Side-chain replacements in a minibinder against thiamine diphosphokinase

A binder that covers a protein surface displaces water from polar and nonpolar groups alike, and has to make up for the interactions lost. The site considered here, on thiamine diphosphokinase from Thermotogaceae, posed this problem across a helix and several neighbouring loops. The binder was a 76-residue miniprotein that met them with two helices.

Target sequence: MRCLLFLNGKYGEREEIKLDPTDLLIAVDGGVKFLLSRGLLPHIFVGDADSVDQSQLKMLEKSGCEVMLYPQEKDEIDAELAIEEAIKRQAQQIIVVGWKGDRIDMILALIYLMARCKVPIKAVSDDLEMGTVSGEALLEAEVGEKWSILPICGDASKVTLKGFKYNLCEAVMPCLKPFGVSNVALSNRVFISVKEGKVVYFRWRREPL

Starting binder sequence: GIEETREAIRLVRIQLALYTRFFFELLREIEEVEGGGEERERRIRELREMVRMAAANIEKLQRHLRAAQAELAALS

The predicted pose of the binder on its target:
Amino acid sequence: MRCLLFLNGKYGEREEIKLDPTDLLIAVDGGVKFLLSRGLLPHIFVGDADSVDQSQLKMLEKSGCEVMLYPQEKDEIDAELAIEEAIKRQAQQIIVVGWKGDRIDMILALIYLMARCKVPIKAVSDDLEMGTVSGEALLEAEVGEKWSILPICGDASKVTLKGFKYNLCEAVMPCLKPFGVSNVALSNRVFISVKEGKVVYFRWRREPL
Amino acid sequence: GIEETREAIRLVRIQLALYTRFFFELLREIEEVEGGGEERERRIRELREMVRMAAANIEKLQRHLRAAQAELAALS
């Protein structure tokens, strides 16, 4: 079962959701407004009463949505709570949307949470995909796509990149010399291996600007 | 209140239409599975599981629709 997390960030004007019949929809705080604007109901709402007005909260409850409220002084960020709920629901894959916004600190925190997550997870928007790798990953790509690969937990060691314009073979990627930006996919499949440390990748699927 | 219950009914009906369309599309897909042997049987098992999940969603939504309609009648 795939779990889709709708966070309280920005959504593109033409952002489309392609649902599978088995998708579990979790809305976090204001992320529910995106779903409702598309005529969709979440299965689970996570957040507090201040994240949605009381009228919408009552409507969600009457529609059969599971409402999970957290105290305002809780230390966990919204993304962490949503990921934990998806894992409790035995998600086999997690897709995060609505993660972009003015809060760059929250985006960085999300990247760390994704690197910690033991379930396959990625964050998507418009034509951008973001994911983390520790160990090995064989990823879908299209020739000509712009990719960046960066260490996120200190240096990444014994890094192998294949299928890119700029490949690596058992190299070190120093966190303080971020040379992994602006790579290009040269294959429909790309390979990232990291034996020590972790990396984040950014994939612009069709139109890097 | 009345307004929240009306909106819940509206959205639940939209979801019912969506999952009903999923259900019938999946049934058609099962009939169109090509090939034979183990690969075909695996694909049919996957599709049948998806049919069961769509049906479970429809049943749940129907229960919520009935409950919300009863609540609206009581408030009116």
């Amino acid at each position: 079962m795939r779990c889709l997390l709708f966070l309280n960030g920005k959504y593109g004007e033409r952002e489309e959701i392609k649902l599978d019949p088995t998708d579990l929809l979790i809305a976090v705080d204001g992320g529910v407004k995106f779903l409702l604007s598309r005529g969709l109901l979440p299965h689970i709402f996570v957040g507090d009463a201040d994240s949605v007005d009381q009228s919408q909260l009552k409507m969600l409850e009457k529609s059969g949505c599971e409402v999970m409220l957290y105290p305002q002084e809780k230390d966990e960020i919204d993304a962490e709570l949503a990921i934990e709920e998806a894992i409790k629901r035995q998600a086999q894959q997690i897709i995060v949307v609505g993660w972009k916004g003015d809060r760059i600190d929250m985006i960085l925190a999300l990247i760390y949470l994704m690197a910690r997550c033991k379930v396959p997870i990625k964050a998507v928007s418009d034509d951008l995909e973001m994911g983390t790798v520790s160990g090995e990953a064989l990823l879908e790509a299209e020739v000509g796509e712009k990719w960046s690969i960066l260490p996120i937990c200190g240096d990444a060691s014994k890094v192998t990149l294949k299928g890119f314009k700029y490949n690596l073979c058992e190299a070190v990627m120093p966190c303080l010399k971020p040379f992994g930006v602006s790579n290009v996919a040269l294959s429909n499949r790309v390979f990232i291996s990291v034996k020590e440390g972790k990396v984040v990748y950014f994939r612009w699927r069709r139109e890097p600007l | 209140g009345i307004e929240e219950t009306r909106e819940a009914i509206r959205l639940v009906r939209i979801q019912l239409a969506l999952y009903t369309r999923f259900f019938f599309e999946l049934l058609r897909e099962i009939e169109e599975v090509e090939g034979g042997g183990e690969e075909r049987e695996r694909r049919i098992r996957e599709l049948r599981e998806m049919v069961r999940m769509a049906a479970a969603n429809i049943e749940k939504l129907q229960r919520h629709l009935r409950a919300a309609q009863a609540e609206l009648a009581a408030l009116s």

All structures and binding effects described here were computed, and none was measured in a laboratory. Each trial was built on and compared with the reference, meaning the best design up to that point. Replacements always refer to the binder.

Trial 1 was p.Leu11Pro/p.Phe22Val, both in the first helix. Leu11 had rested against target Gly39, Leu41 and Met59, and Phe22 against target Leu19 and Pro21. Predicted affinity fell sharply, and the variant could not be placed reliably on the target. Proline lacks the backbone NH that a helix needs and valine offers less surface than phenylalanine, so either could have contributed.

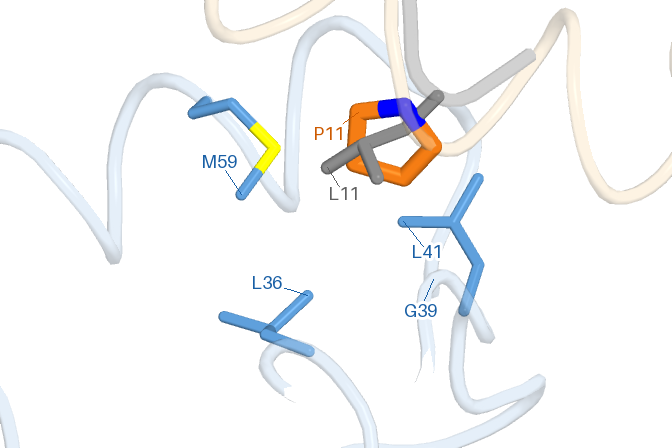
The replacement p.Leu11Pro on the reference pose, with the old side chain gray, the new one orange, and target Leu36, Gly39, Leu41 and Met59 blue. Only one of the repeated predictions is pictured each time, with dashes for its possible hydrogen bonds; the text follows the consensus of the predictions, so the two can differ.

Trial 2, p.Glu7Gln/p.Leu26Arg, changed residues that touched target Met59 and Pro21, respectively. Computed binding stayed about level, and the starting design remained the reference. Gln7 still met Met59, Arg26 found no lasting partner, and binder His64 gained a hydrogen bond to the backbone of target Ser63.

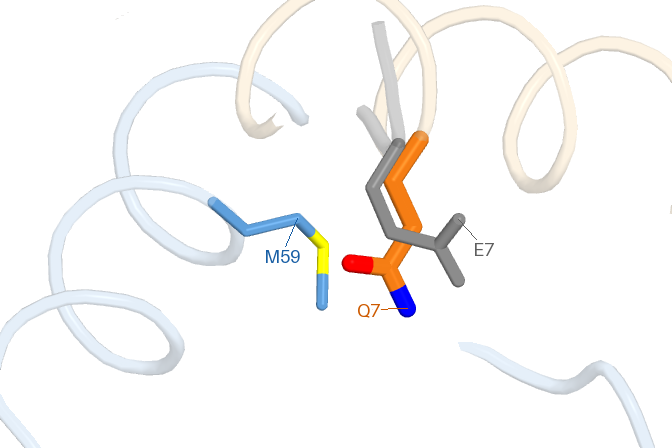
The replacement p.Glu7Gln beside target Met59.

Trial 3, p.Ala8Trp, replaced a methyl group lying against target Met59, Lys62 and Ser63. It was predicted to destabilize the complex. No dependable bound arrangement emerged, probably because the indole ring needed more room than the target helix left it.

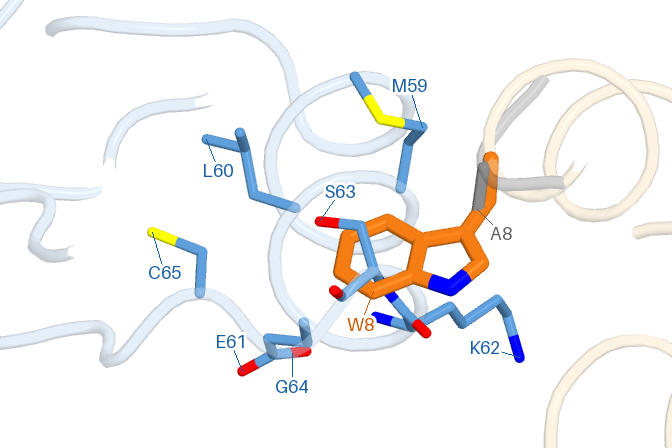
The replacement p.Ala8Trp on the reference pose, with target Met59 through Cys65.

Trial 4 was p.Gln15Asn. In the first helix, Gln15 had hydrogen-bonded to the backbone of target Gly39 and leaned on target Leu40 and Leu41. Predicted affinity rose greatly, and this variant became the reference. Asn15 kept those contacts and added a hydrogen bond to the Leu41 backbone. Elsewhere, binder Ile14 reached target Gly39, and binder Asn57 and Lys60 hydrogen-bonded to target His43 and the Gly64 backbone, respectively, while binder Ala8 left target Ser63. Shorter by one methylene, the side chain probably matched the loop backbone better and let both helices settle against the site.

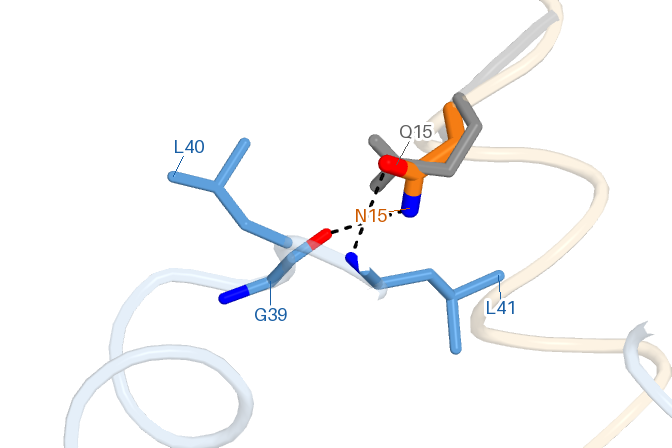
The replacement p.Gln15Asn with target Gly39, Leu40 and Leu41.

Trial 5, p.Phe23Tyr, added a hydroxyl to a first-helix ring that had no regular contact with the target. Predicted affinity hardly moved, and the reference stood. The tyrosine was no more engaged, which likely explains the result.

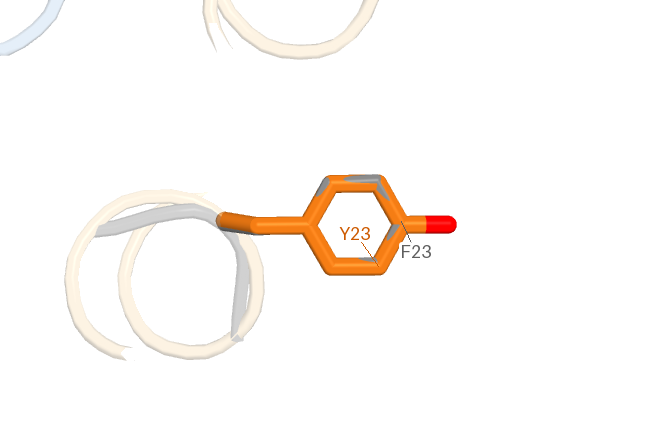
The replacement p.Phe23Tyr, with no target residue near enough to draw.

Trial 6 was p.Glu7Asp/p.Leu18Met. Glu7 lay against target Met59, while Leu18 only grazed target Leu19 and Leu40. Computed binding was essentially unchanged, and neither replacement was kept. Met18 made fuller contact with both leucines, but Asp7 drew back from Met59 and binder Ile14 left target Gly39, so gains and losses may have cancelled.

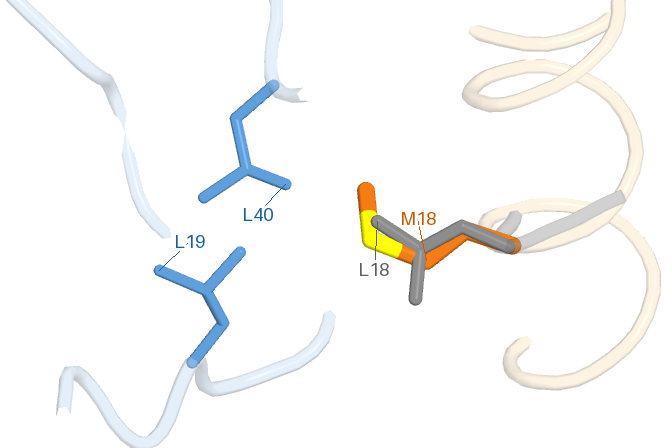
The replacement p.Leu18Met with target Leu19 and Leu40.

Trial 7, p.Asn15Phe, exchanged the amide bonded to the backbone of target Gly39 and Leu41 for an aromatic ring. Computed binding went down steeply, and no trustworthy model of the complex was obtained. A phenyl ring cannot supply those hydrogen bonds and was probably too bulky for the space.

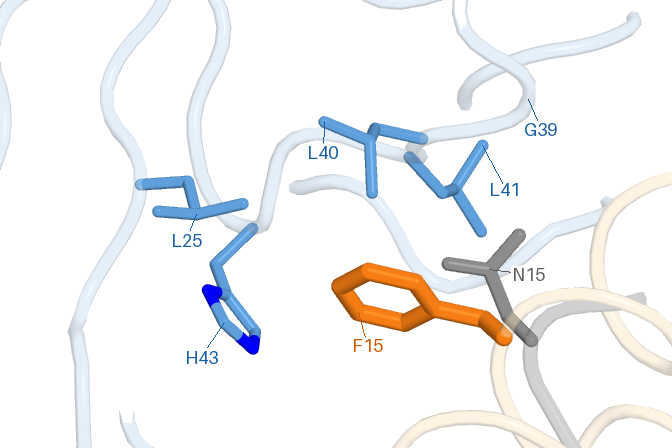
The replacement p.Asn15Phe with target Leu25, Gly39, Leu40, Leu41 and His43.

Trial 8 was p.Ala54Val/p.Asn57Arg, in the second helix. Ala54 had no consistent partner, and Asn57 hydrogen-bonded to target His43. The pair was predicted to stabilize the complex and joined Asn15 in a new reference. Val54 now touched target Pro21. Arg57 lay along target Thr22 and His43 and hydrogen-bonded to the backbone of target Pro21, Thr22 and Asp23. A guanidinium group is well suited to a run of loop carbonyls, and valine to a proline ring, although their separate contributions were not resolved.

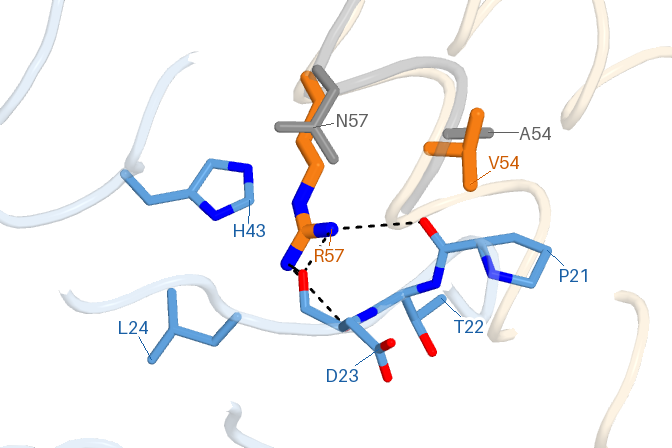
The replacements p.Ala54Val/p.Asn57Arg with target Pro21 through Leu24 and His43.

Trial 9, p.Asn15His/p.Leu18Phe, changed the amide bonded to target Gly39 and Leu41 and the leucine that brushed target Leu19 and Leu40. There was a large fall in predicted affinity. His15 kept the hydrogen bond to Leu41 but not that to Gly39. Binder Phe18 and Tyr19 met target Pro21, while binder Leu26, Met50 and Val54 lost it. The missing bond, the rearranged packing or both could have been responsible.

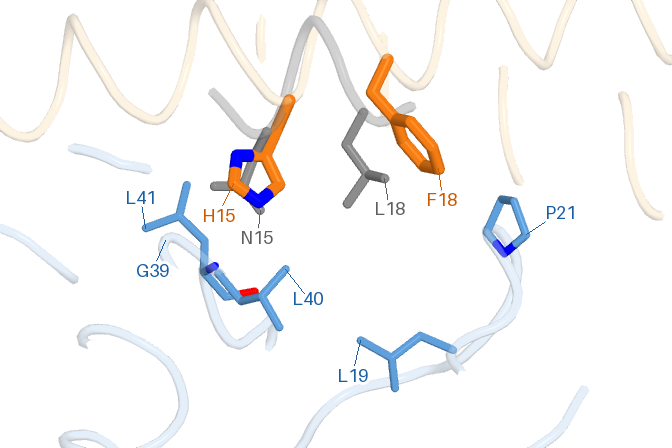
The replacements p.Asn15His/p.Leu18Phe with target Leu19, Pro21 and Gly39 through Leu41.

Trial 10, p.Glu4Lys, reversed the charge of a residue that hydrogen-bonded to target Ser55 and touched target Lys58 and Met59. Computed binding held steady, and the reference was retained. Lys4 touched Ser55 and Met59 without the hydrogen bond, suggesting that this bond near the binder's end was worth little.

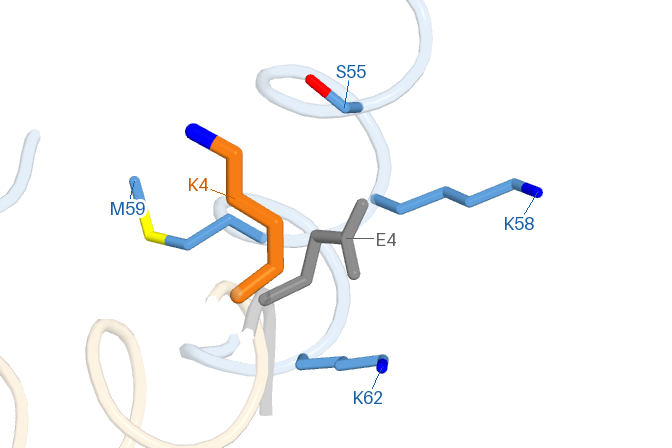
The replacement p.Glu4Lys with target Ser55, Lys58, Met59 and Lys62.

Trial 11 was p.Thr5Val, at a residue just within reach of target Lys62. The predicted stability of the complex was much the same, so threonine stayed. Val5 sat more fully against the lysine, but the added contact brought no evident benefit.

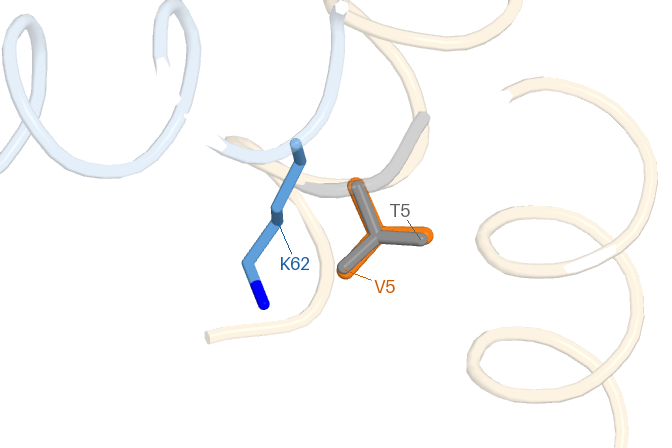
The replacement p.Thr5Val beside target Lys62.

Trial 12 was p.Val12Ser/p.Lys60Ser. Val12 touched target Ser63, and Lys60 hydrogen-bonded to the backbone of target Gly64. Predicted affinity remained similar, and the reference did not change. Ser12 only skimmed target Leu41 and Ser63, and Ser60 lost contact. New contacts of binder Ala8 with target Met59 and binder His64 with target Lys62 may have compensated.

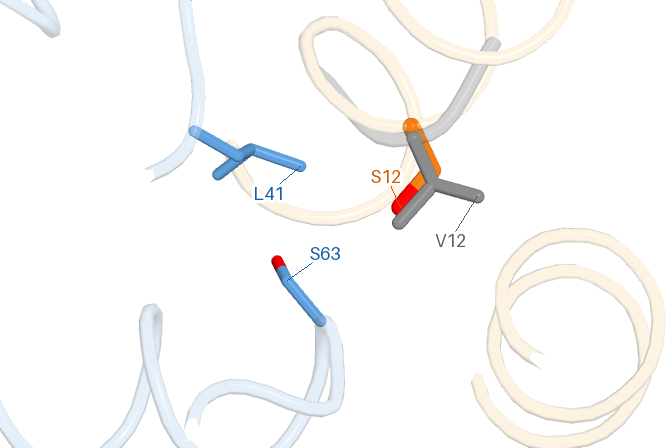
The replacement p.Val12Ser with target Leu41 and Ser63.

Trial 13, p.Arg57Glu, reversed the charge of the side chain bonded to the target backbone from Pro21 to Asp23. It was predicted to destabilize the complex severely. The binder adopted a different pose, with Glu57 against target Leu40. A carboxylate cannot donate hydrogen bonds to carbonyls, which probably explains why that loop was released.

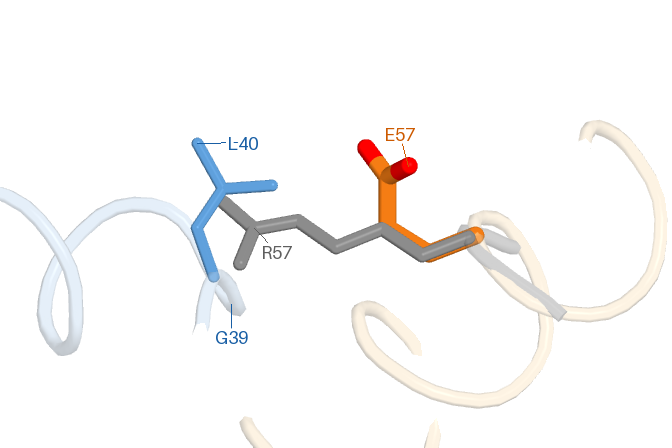
The replacement p.Arg57Glu with target Gly39 and Leu40, the reference overlaid on the variant's pose.

Trial 14 was p.Ala8Glu/p.Val54Trp. In the reference, Ala8 touched target Lys62 and Val54 touched target Pro21. Computed binding went far down. Glu8 met target Met59, and Trp54 lay on Pro21 and hydrogen-bonded to its backbone. Binder Phe22 and Leu61 also gained contacts, but binder Glu4 lost target Ser55 and Met59. One or both larger side chains may have pushed the binder out of its seating.

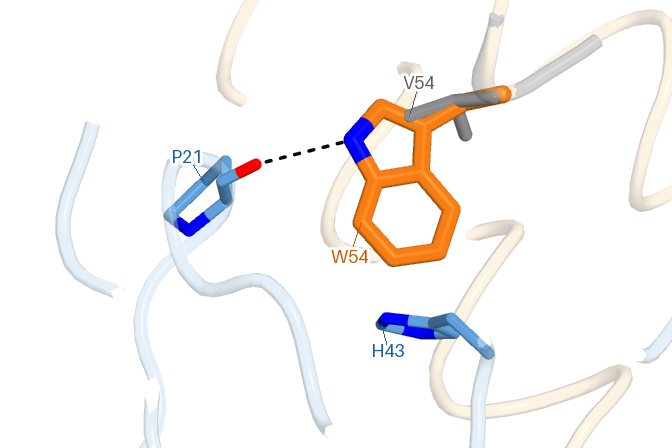
The replacement p.Val54Trp with target Pro21 and His43, the reference overlaid on the variant's pose.

Trial 15, p.Met50Thr/p.Leu61Val, shortened two second-helix residues. Met50 rested on target Pro21 and Thr22, and Leu61 lightly touched target Leu41 and Ser63. Predicted affinity fell. Thr50 scarcely reached the loop, and Val61 had no lasting contact. Although binder Glu4 and Ala8 gained contacts, binder Arg57 and Lys60 lost their hydrogen bonds to target Thr22 and Gly64, respectively. Shorter reach and the low helix propensity of beta-branched residues may both have mattered.

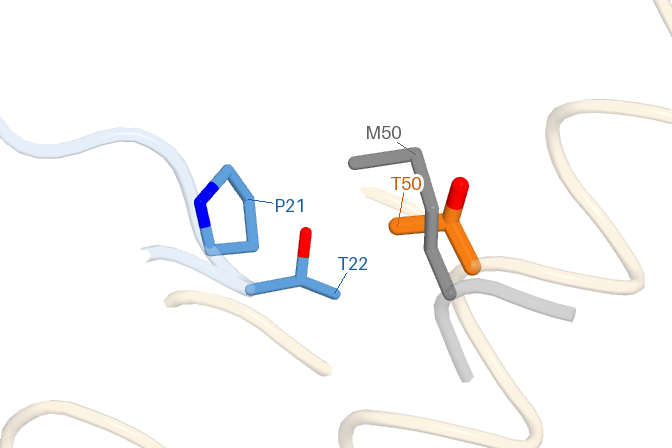
The replacement p.Met50Thr with target Pro21 and Thr22.

Trial 16, p.Leu11Tyr/p.Lys60Ser, changed the leucine lying on target Gly39, Leu41 and Met59 and the lysine bonded to target Gly64. Computed binding showed no clear shift, and the pair was not carried forward. Tyr11 preserved the leucine's contacts and hydrogen-bonded to the backbone of target Leu36, so a ring apparently fitted here. Ser60 again disengaged, and binder Tyr19 lost a hydrogen bond to target His43, among other shifts that may have offset any gain.

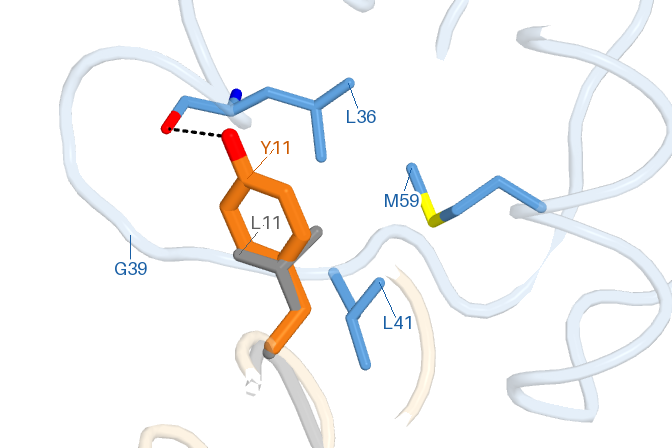
The replacement p.Leu11Tyr with target Leu36, Gly39, Leu41 and Met59.

Trial 17 was p.Leu26Glu/p.Glu71Arg. Leu26 touched target Pro21, and Glu71, in the second helix, formed a salt bridge with target Lys62. Computed binding went down. Both new residues touched the same partners and binder Thr5 gained a hydrogen bond to Lys62, but the salt bridge was gone. Like charges side by side, or a carboxylate against the nonpolar proline, could account for the loss.

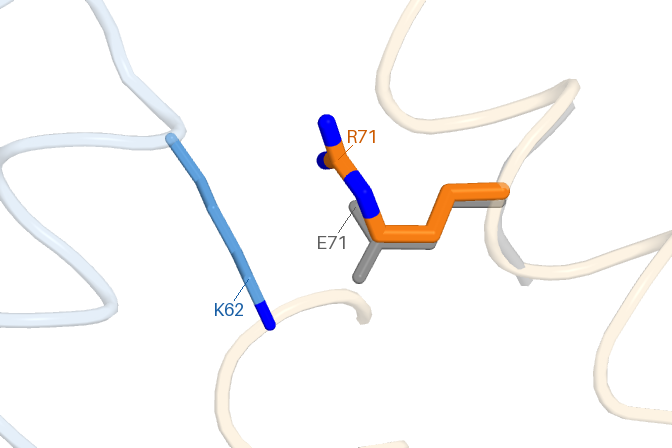
The replacement p.Glu71Arg beside target Lys62.

Trial 18 was p.Met53Lys/p.His64Ala. Met53 touched target Thr22, and His64 touched target Ser63 and Gly64. Predicted affinity was about equal to that of the reference, which was kept. Lys53 still met Thr22, plausibly through its methylene chain, and Ala64 still met Ser63. Binder Arg57 traded its backbone hydrogen bonds to target Pro21 and Thr22 for bonding to target Leu41, suggesting some freedom in its placement.

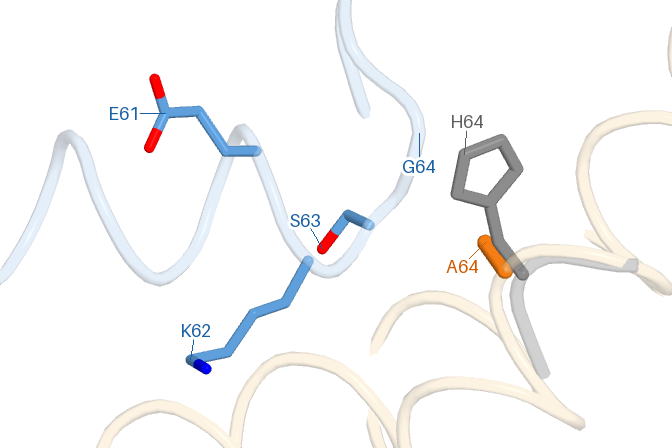
The replacement p.His64Ala with target Glu61 through Gly64.

The best design of the series was therefore that of trial 8, carrying p.Gln15Asn/p.Ala54Val/p.Asn57Arg. Its predicted affinity was far above that of the start, and its interface was modelled with confidence.

Final binder sequence: GIEETREAIRLVRINLALYTRFFFELLREIEEVEGGGEERERRIRELREMVRMVAARIEKLQRHLRAAQAELAALS

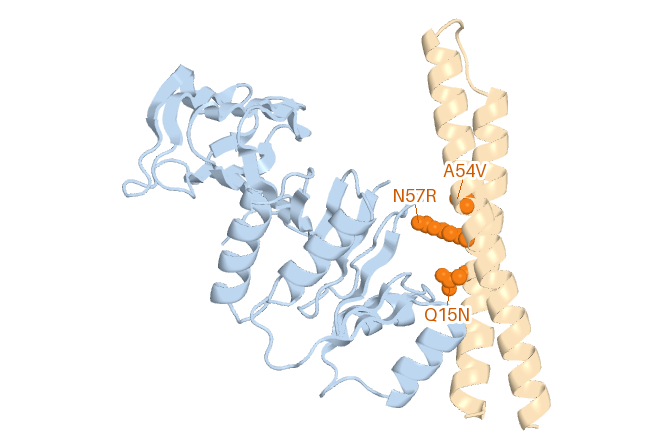
The whole final complex, with the target pale blue, the binder pale orange and the side chains that differ from the start as orange spheres.

The predictions favored a binder whose side chains hydrogen-bonded to the backbone of the target's loops: a compact asparagine at position 15 for target Gly39 and Leu41, and a long donor, arginine, at position 57 for target Pro21 to Asp23. Around these, the favored design placed nonpolar Phe22, Leu26, Met50 and Val54 on target Pro21, kept a small residue at position 8, and paired Glu71 with target Lys62, though most of this evidence came from paired replacements. Binder position 11 accepted leucine or tyrosine, and positions 4, 5, 7, 12, 23, 53, 60 and 64 tolerated the changes tried.

The predictions argued most directly against bulky rings at binder positions 8 and 15 and an acid at 57. Less certainly, they disfavored proline within the first helix, tryptophan at 54, shortened side chains at 22, 50 or 61, an acid at 26, and a positive charge at 71.